Designing a minibinder for ribosomal protein bL9

The target is large ribosomal subunit protein bL9 from the Parcubacteria group.

Target sequence: MQVILRKQVEKLGHAGDVKDVSSGYFRNFLFPRGLAHLATAAGLEQAKRMQRDAAYQHAKDQEAFAMFLEALQKEQIVILRKATDEGHLFGSVTEADIVSALAGKGHNLDEKHIHLEAHIKELGTYPVTVIFDDMVTGIISITVERDQSPSQK

Starting binder: SRVEHAVAMAKVYLGLAGNPKQLRRGIRRVRRALERADDDDDDEEIRELRELLRRLEREARRQ

Folding the sequences together gives this model.
Amino acid sequence: MQVILRKQVEKLGHAGDVKDVSSGYFRNFLFPRGLAHLATAAGLEQAKRMQRDAAYQHAKDQEAFAMFLEALQKEQIVILRKATDEGHLFGSVTEADIVSALAGKGHNLDEKHIHLEAHIKELGTYPVTVIFDDMVTGIISITVERDQSPSQK
Amino acid sequence: SRVEHAVAMAKVYLGLAGNPKQLRRGIRRVRRALERADDDDDDEEIRELRELLRRLEREARRQ
Repeated sequence: MQVILRKQVEKLGHAGDVKDVSSGYFRNFLFPRGLAHLATAAGLEQAKRMQRDAAYQHAKDQEAFAMFLEALQKEQIVILRKATDEGHLFGSVTEADIVSALAGKGHNLDEKHIHLEAHIKELGTYPVTVIFDDMVTGIISITVERDQSPSQK
Repeated sequence: SRVEHAVAMAKVYLGLAGNPKQLRRGIRRVRRALERADDDDDDEEIRELRELLRRLEREARRQ
């Protein structure tokens, strides 16, 4: 019999999965514990439509992100920071600082899509990874330059 | 969460506002996410998503 999982069930699946199980397993284990309900024919068809709609939406989001990433890779992004004579920053450049710099150039990117292994602590040019998902990723170039504003050294 | 992901994508579509097709797609994407939001979704994220929708709609009026 086909059932729709309500919760994660070890070795069976996750919430929302449609699984084929024995009637005894359903009646004696899954149903009494609120872990699954019967999959009606209408419910199964609705679940298939929802899965197709989600996949379609994800594919469109991938397309939009790839277009945005391509445009972003054509930009020269420069962050000005105060640094020692040796080029060491007094603070660091974080994912949030990169988001702010991009926003100043009119590019809106959520911080969740930026992957830094370590915050930037020195002047220079750095490859920064931008990730939408496993299939849509790219590298942008971020340059941290000395702020030449008149201030104490 | 579905609202958090929609917020992230709304920002992407806003960056593509010079492309009328992508701008319209972004507006539709965000409106659908707001229609599907429920009590389990974070109120602050929903508020942010509504603000991003207003920005997208403003860009559409400039077209």

Nothing here was measured in a lab: both the structures and the outcomes are computer predictions.

Q: In the binder's first helix, H5 hydrogen-bonds to the target's D61 and rests on F132, while Y13 hydrogen-bonds to D61 and touches A64. R25, in the second helix, forms a salt bridge with the target's E63 and lies against the like-charged K60. What does H5->F/Y13->L/R25->Y do?

A: It is predicted to destabilize the complex, and the starting binder remains the working design. The mutant cannot be placed reliably on the target. Neither phenylalanine nor leucine can hydrogen-bond to the target's D61 through its side chain, which may matter, but the replacements cannot be judged separately.

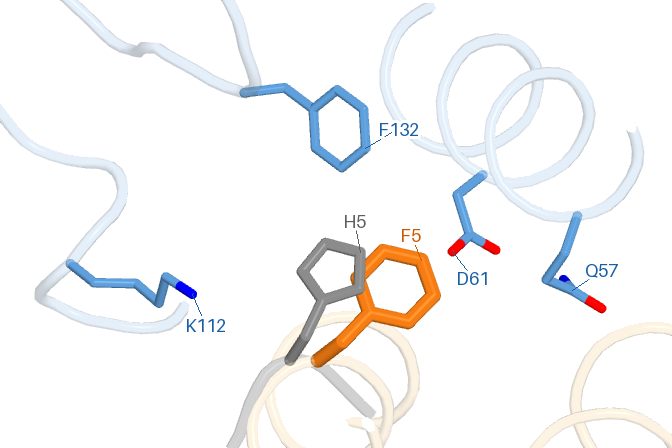
H5->F, overlaid on the earlier pose, with the old side chain gray, the new one orange and the target's Q57, D61, K112 and F132 blue. In every panel, a dashed line is a polar contact in that particular model; the text counts only contacts that most of the models share.

Q: The binder's L14, in the first helix, grazes the target's N108. In the second helix, Q22 lies against the target's M67, and R29 touches Q57 and forms a salt bridge with D61. How does L14->Q/Q22->Y/R29->H fare?

A: The result is a predicted loss, with no dependable binding pose. Histidine is shorter than arginine and mostly uncharged, so it probably cannot keep the salt bridge, though the other replacements may contribute.

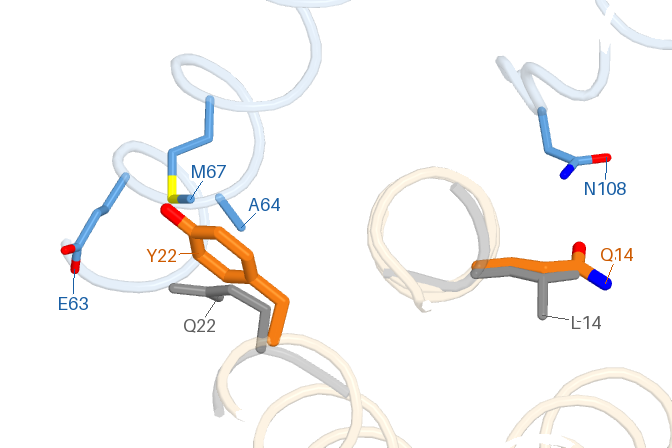
Q22->Y and L14->Q, overlaid on the earlier pose, with the target's E63, A64, M67 and N108.

Q: A8, in the binder's first helix, sits against the target's D110. What follows from A8->S?

A: This replacement is predicted to stabilize the complex, and it enters the working design. The binder's S8 hydrogen-bonds to the target's H113. Serine adds a hydroxyl with little extra bulk, which seems to suit this polar spot.

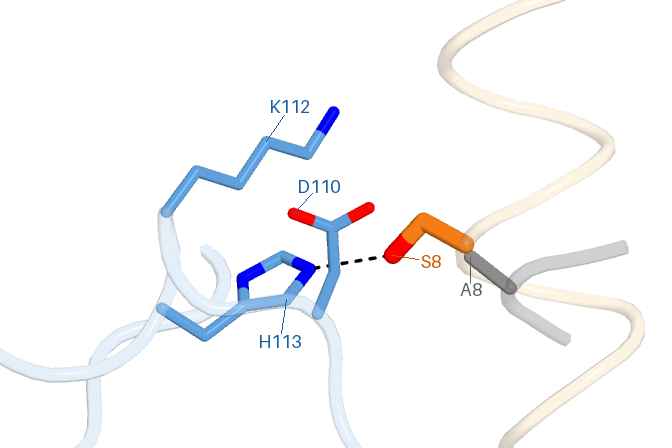
A8->S with the target's D110, K112 and H113.

Q: The binder's E4, early in the first helix, brushes the target's K112. Its Y13 and R29 both engage the target's D61, by hydrogen bond and salt bridge respectively. What about E4->L/Y13->F/R29->E?

A: A large loss is predicted, and the mutant's position on the target is uncertain. Phenylalanine lacks the hydroxyl of tyrosine, and glutamate brings a negative charge toward the target's negative D61. Either could be costly, and E4->L cannot be cleared of blame.

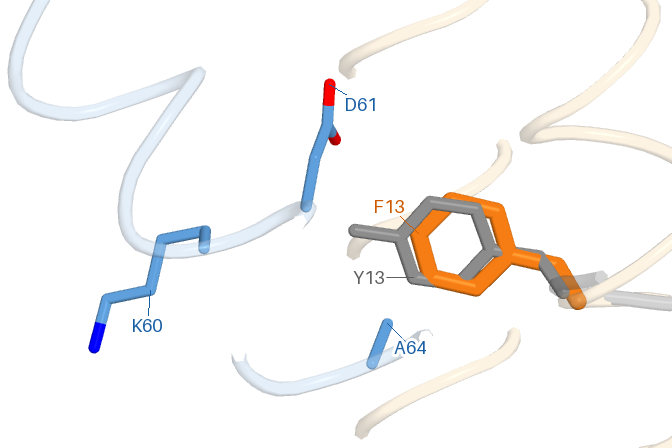
Y13->F, overlaid on the earlier pose, with the target's K60, D61 and A64.

Q: The binder's R29 lies against the target's Q57 and D61, pairing with the charge of D61. What happens with R29->Y alone?

A: It is predicted to destabilize the complex severely, leaving no trustworthy pose. Tyrosine has no positive charge, so the likely explanation is that this version of the binder relies on the salt bridge.

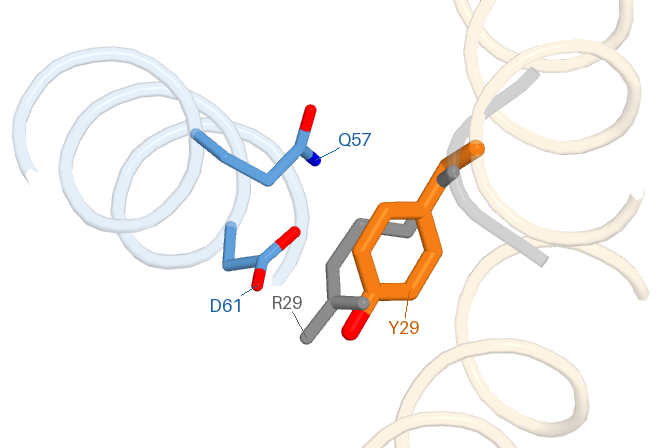
R29->Y with the target's Q57 and D61.

Q: D38, in a binder loop, makes only glancing contact with the target's K7. What is the effect of D38->E?

A: The predicted loss is large, and no clear pose emerges. The charge is unchanged and the old contact was marginal, so the contacts do not explain this result.

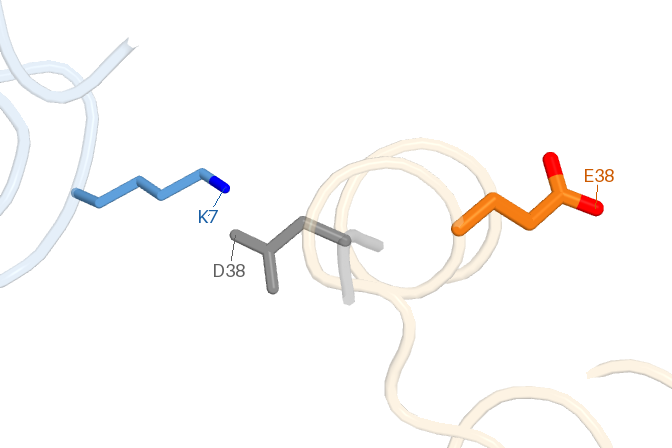
D38->E, overlaid on the earlier pose, with the target's K7.

Q: L16, in the binder's first helix, nestles against the target's A64, M67 and F68. The binder's R25 and R29 form salt bridges with the target's E63 and D61. How does L16->F/R25->H/R29->E turn out?

A: The mutant is predicted to destabilize the complex greatly, and its placement is unreliable. It gives up both arginines, reverses the charge facing the target's D61 and brings a larger ring to a hydrophobic patch. Any of these might be responsible.

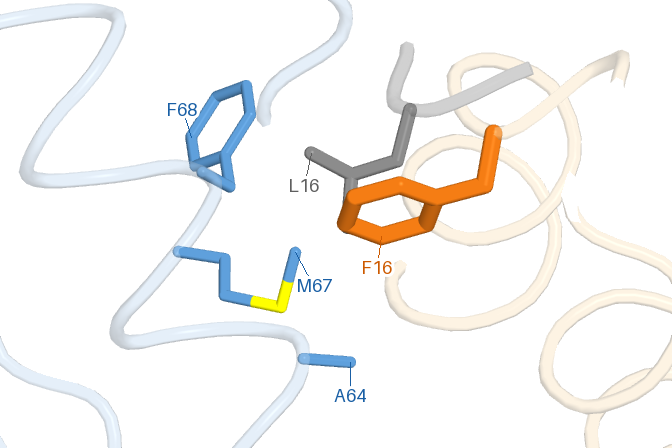
L16->F with the target's A64, M67 and F68.

Q: V12, in the binder's first helix, touches the target's F65 and F68. The binder's Q22 meets the target's M67, and its R25 sits by K60 while pairing with E63. What comes of V12->I/Q22->M/R25->V?

A: There is a predicted gain, and all three replacements are carried forward. The binder's I12 reaches the target's A64 as well as F65 and F68, and its M22 covers A64 and M67. V25 still touches the target's K60, without the charge repulsion but also without the bridge to E63. Fuller nonpolar packing and less repulsion are plausible causes, though no single replacement can take the credit.

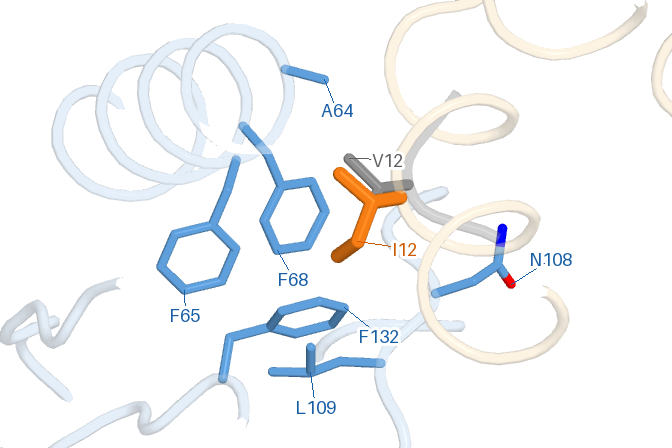
V12->I with the target's A64, F65, F68, N108, L109 and F132.

Q: The binder's I12 now rests on the target's A64, F65 and F68, its L14 skims N108, and its M22 lies on A64 and M67. What does I12->W/L14->N/M22->I do?

A: It brings a large predicted loss and no convincing pose. Tryptophan may be too bulky for the space isoleucine fills, but it is not tested apart from the other replacements.

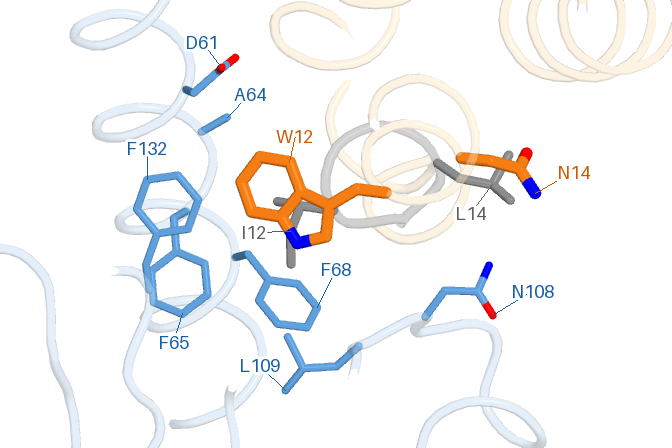
I12->W and L14->N with the target's D61, A64, F65, F68, N108, L109 and F132.

Q: In the updated working design, R29 still touches the target's Q57 and forms a salt bridge with D61. How does R29->Y fare here?

A: Again it is predicted to destabilize the complex severely, and the pose is uncertain. The added nonpolar contacts apparently do not make up for the missing salt bridge.

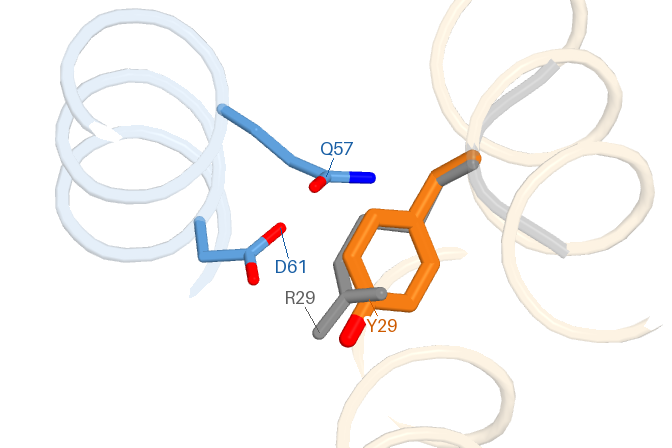
R29->Y, overlaid on the earlier pose, with the target's Q57 and D61.

Q: The binder's H5 rests on the target's F132, and its R29 pairs with D61. E59, in the binder's third helix, has no lasting contact with the target. What is the outcome of H5->D/R29->Y/E59->A?

A: The prediction is a large loss. The binder's D5 forms a salt bridge with the target's K112, but its Y29 keeps only Q57, its M22 loses M67, and its A59 stays out of contact. The new bridge does not seem to offset what is lost.

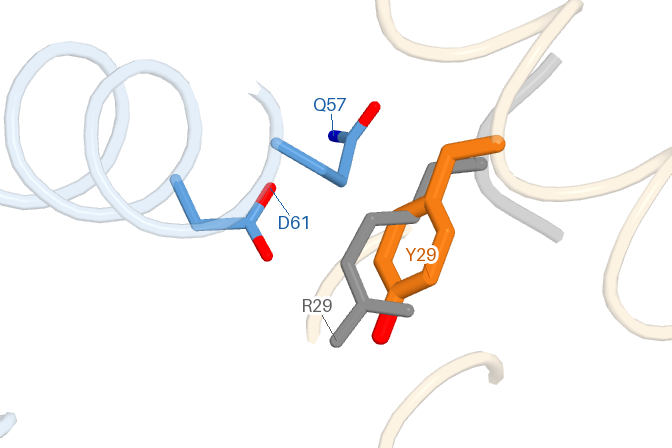
R29->Y with the target's Q57 and D61.

Q: H5, near the start of the binder's first helix, lies against the target's F132. What happens with H5->P?

A: Proline is predicted to stabilize the complex and joins the working design. The binder's P5 has no persistent target contact, and its E4 moves close to the target's like-charged D110, so the contacts do not account for the gain. Proline is often tolerated near the start of a helix and might change how this end sits.

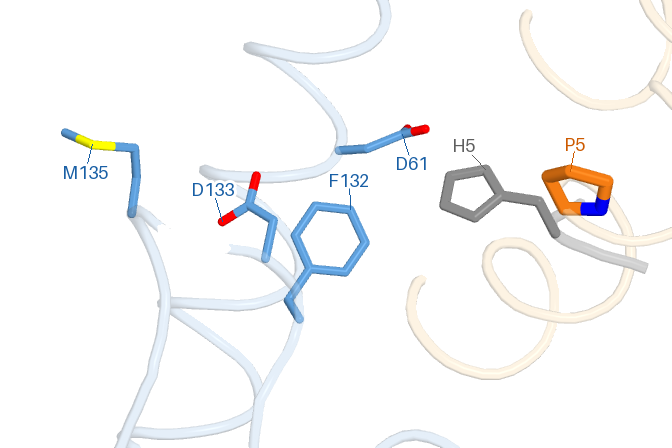
H5->P with the target's D61, F132, D133 and M135.

Q: L16, toward the other end of that helix, contacts the target's A64, M67 and F68. What about L16->P?

A: This gives a large predicted loss. The binder's P16 touches the target's H107 instead of the hydrophobic patch. Proline lacks the reach of leucine and, with no backbone NH, may also distort the helix this far along.

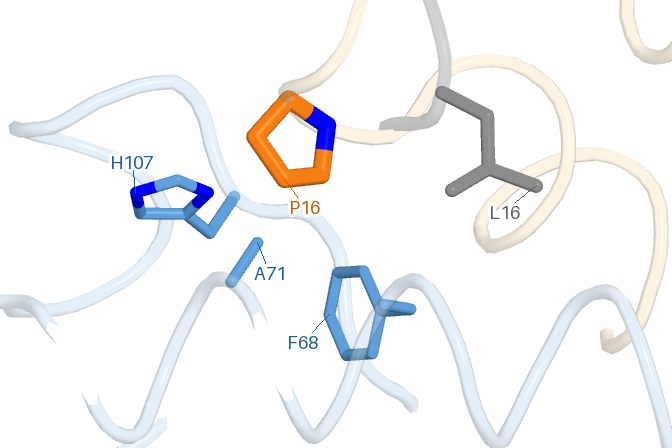
L16->P, with the old binder overlaid on the new pose, and the target's F68, A71 and H107.

Q: G15, also in the binder's first helix, makes no regular contact with the target. What does G15->N do?

A: It yields a predicted gain and is kept in the working design. The binder's N15 lies against the target's F68, H107 and N108, and hydrogen-bonds to both the backbone and the side chain of N108. Its amide can donate and accept hydrogen bonds, which probably suits this target loop.

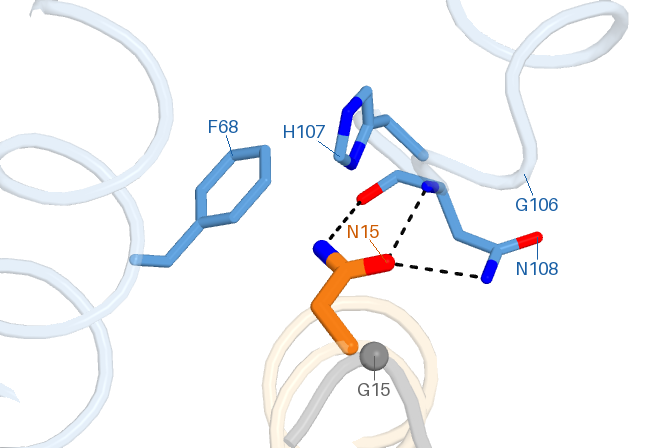
G15->N with the target's F68, G106, H107 and N108.

Q: A33, in the binder's second helix, has no sustained contact with the target. How does A33->T fare?

A: The predicted stability of the complex is essentially unchanged, and the replacement is not kept. T33 makes no lasting contact either, which probably explains the neutral result.

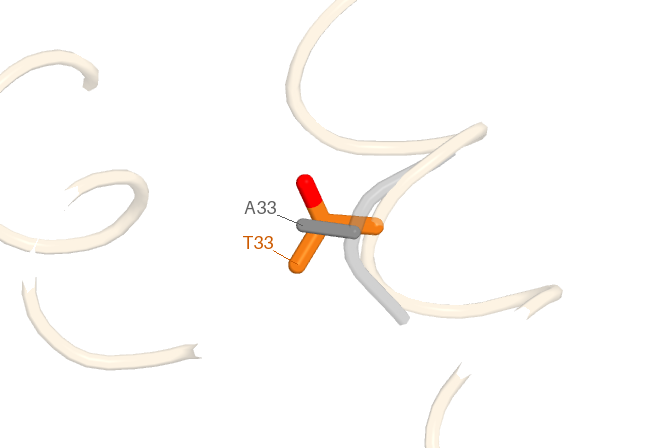
A33->T, with no target residue near enough to be drawn.

Q: The binder's A17, in a loop, and D43, in the third helix, have no consistent target contacts. Its R29 touches the target's Q57 and pairs with D61. What follows from A17->K/R29->Y/D43->P?

A: The mutant is predicted to leave the complex about as stable as before, and the working design stands. The binder's K17 grazes the target's G106, its Y29 touches only Q57, and its P43 stays out of contact. So the salt bridge is not always indispensable. Perhaps the binder's P5 and N15 now provide enough support, or the accompanying replacements compensate.

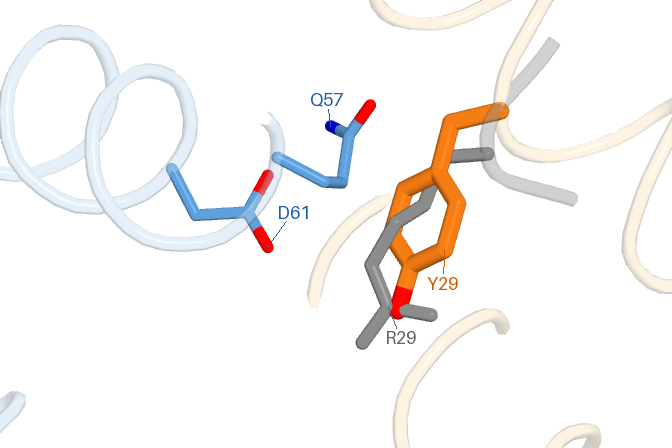
R29->Y with the target's Q57 and D61.

Q: The binder's P5 just brushes the target's K112, its N15 hydrogen-bonds to N108 while touching F68 and H107, and its R29 pairs with D61. What is the effect of P5->Q/N15->S/R29->Y?

A: It is predicted to destabilize the complex greatly and is dropped. The binder's S15 keeps the hydrogen bonds to the target's N108 and the contact with F68, but no longer packs against H107 or N108. The binder's Q5 has no stable contact, its Y29 retains only Q57, and its E4 loses a salt bridge with K112 while moving away from D110. Undoing two earlier gains may leave the binder unable to spare R29, though the causes cannot be separated.

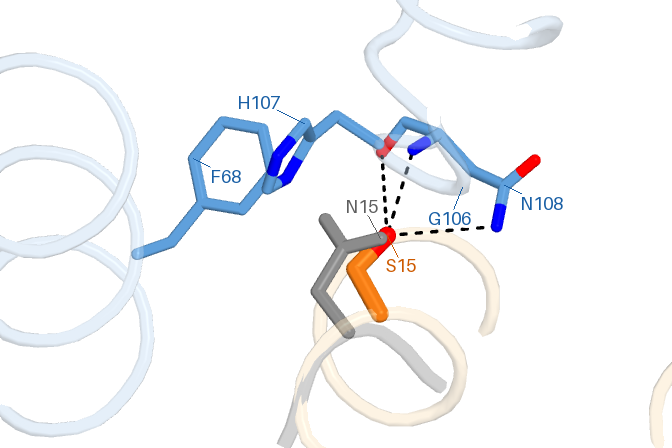
N15->S with the target's F68, G106, H107 and N108.

The best design overall carries H5->P/A8->S/V12->I/G15->N/Q22->M/R25->V. It shows a large predicted gain over the starting binder, and its interface is modelled with confidence.

Final binder: SRVEPAVSMAKIYLNLAGNPKMLRVGIRRVRRALERADDDDDDEEIRELRELLRRLEREARRQ

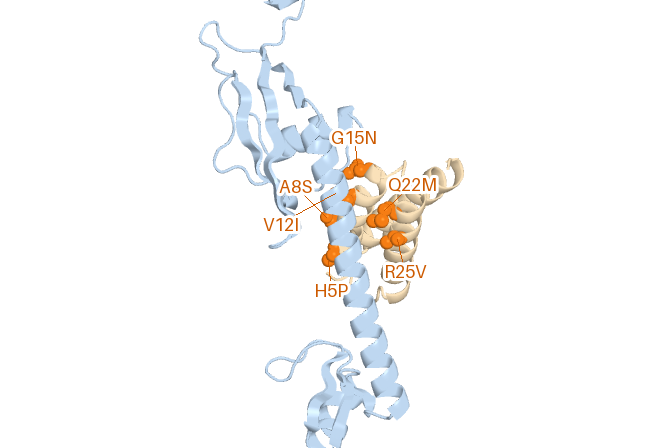
The whole final complex, with the target pale blue, the binder pale orange and the side chains that differ from the start as orange spheres.

The predictions favor medium-sized nonpolar side chains over the target's A64, F65, M67 and F68, supplied by the binder's I12 and L16, with M22 at the edge. The binder's M9 rests on the target's F132, and its V25 meets K60 without a competing positive charge. The evidence for I12, M22 and V25 comes only as a group.

Around this patch, the predictions favor well-matched polar partners. The target's D61 takes a hydrogen bond from the binder's Y13 and a salt bridge from its R29. A small hydroxyl at binder position 8 suits the target's H113, and an amide at position 15 suits N108. The binder's E4, K11 and D40 pair with the target's K112, D110 and K7, although none is tested alone. Proline is favored at binder position 5, for reasons the contacts leave open.

The predictions argue against proline at binder position 16, against glutamate at 38 and, in most settings, against giving up R29. Bulky rings at 12 or 16 and replacements of Y13 also warrant caution, though they appear only in mutants with several changes.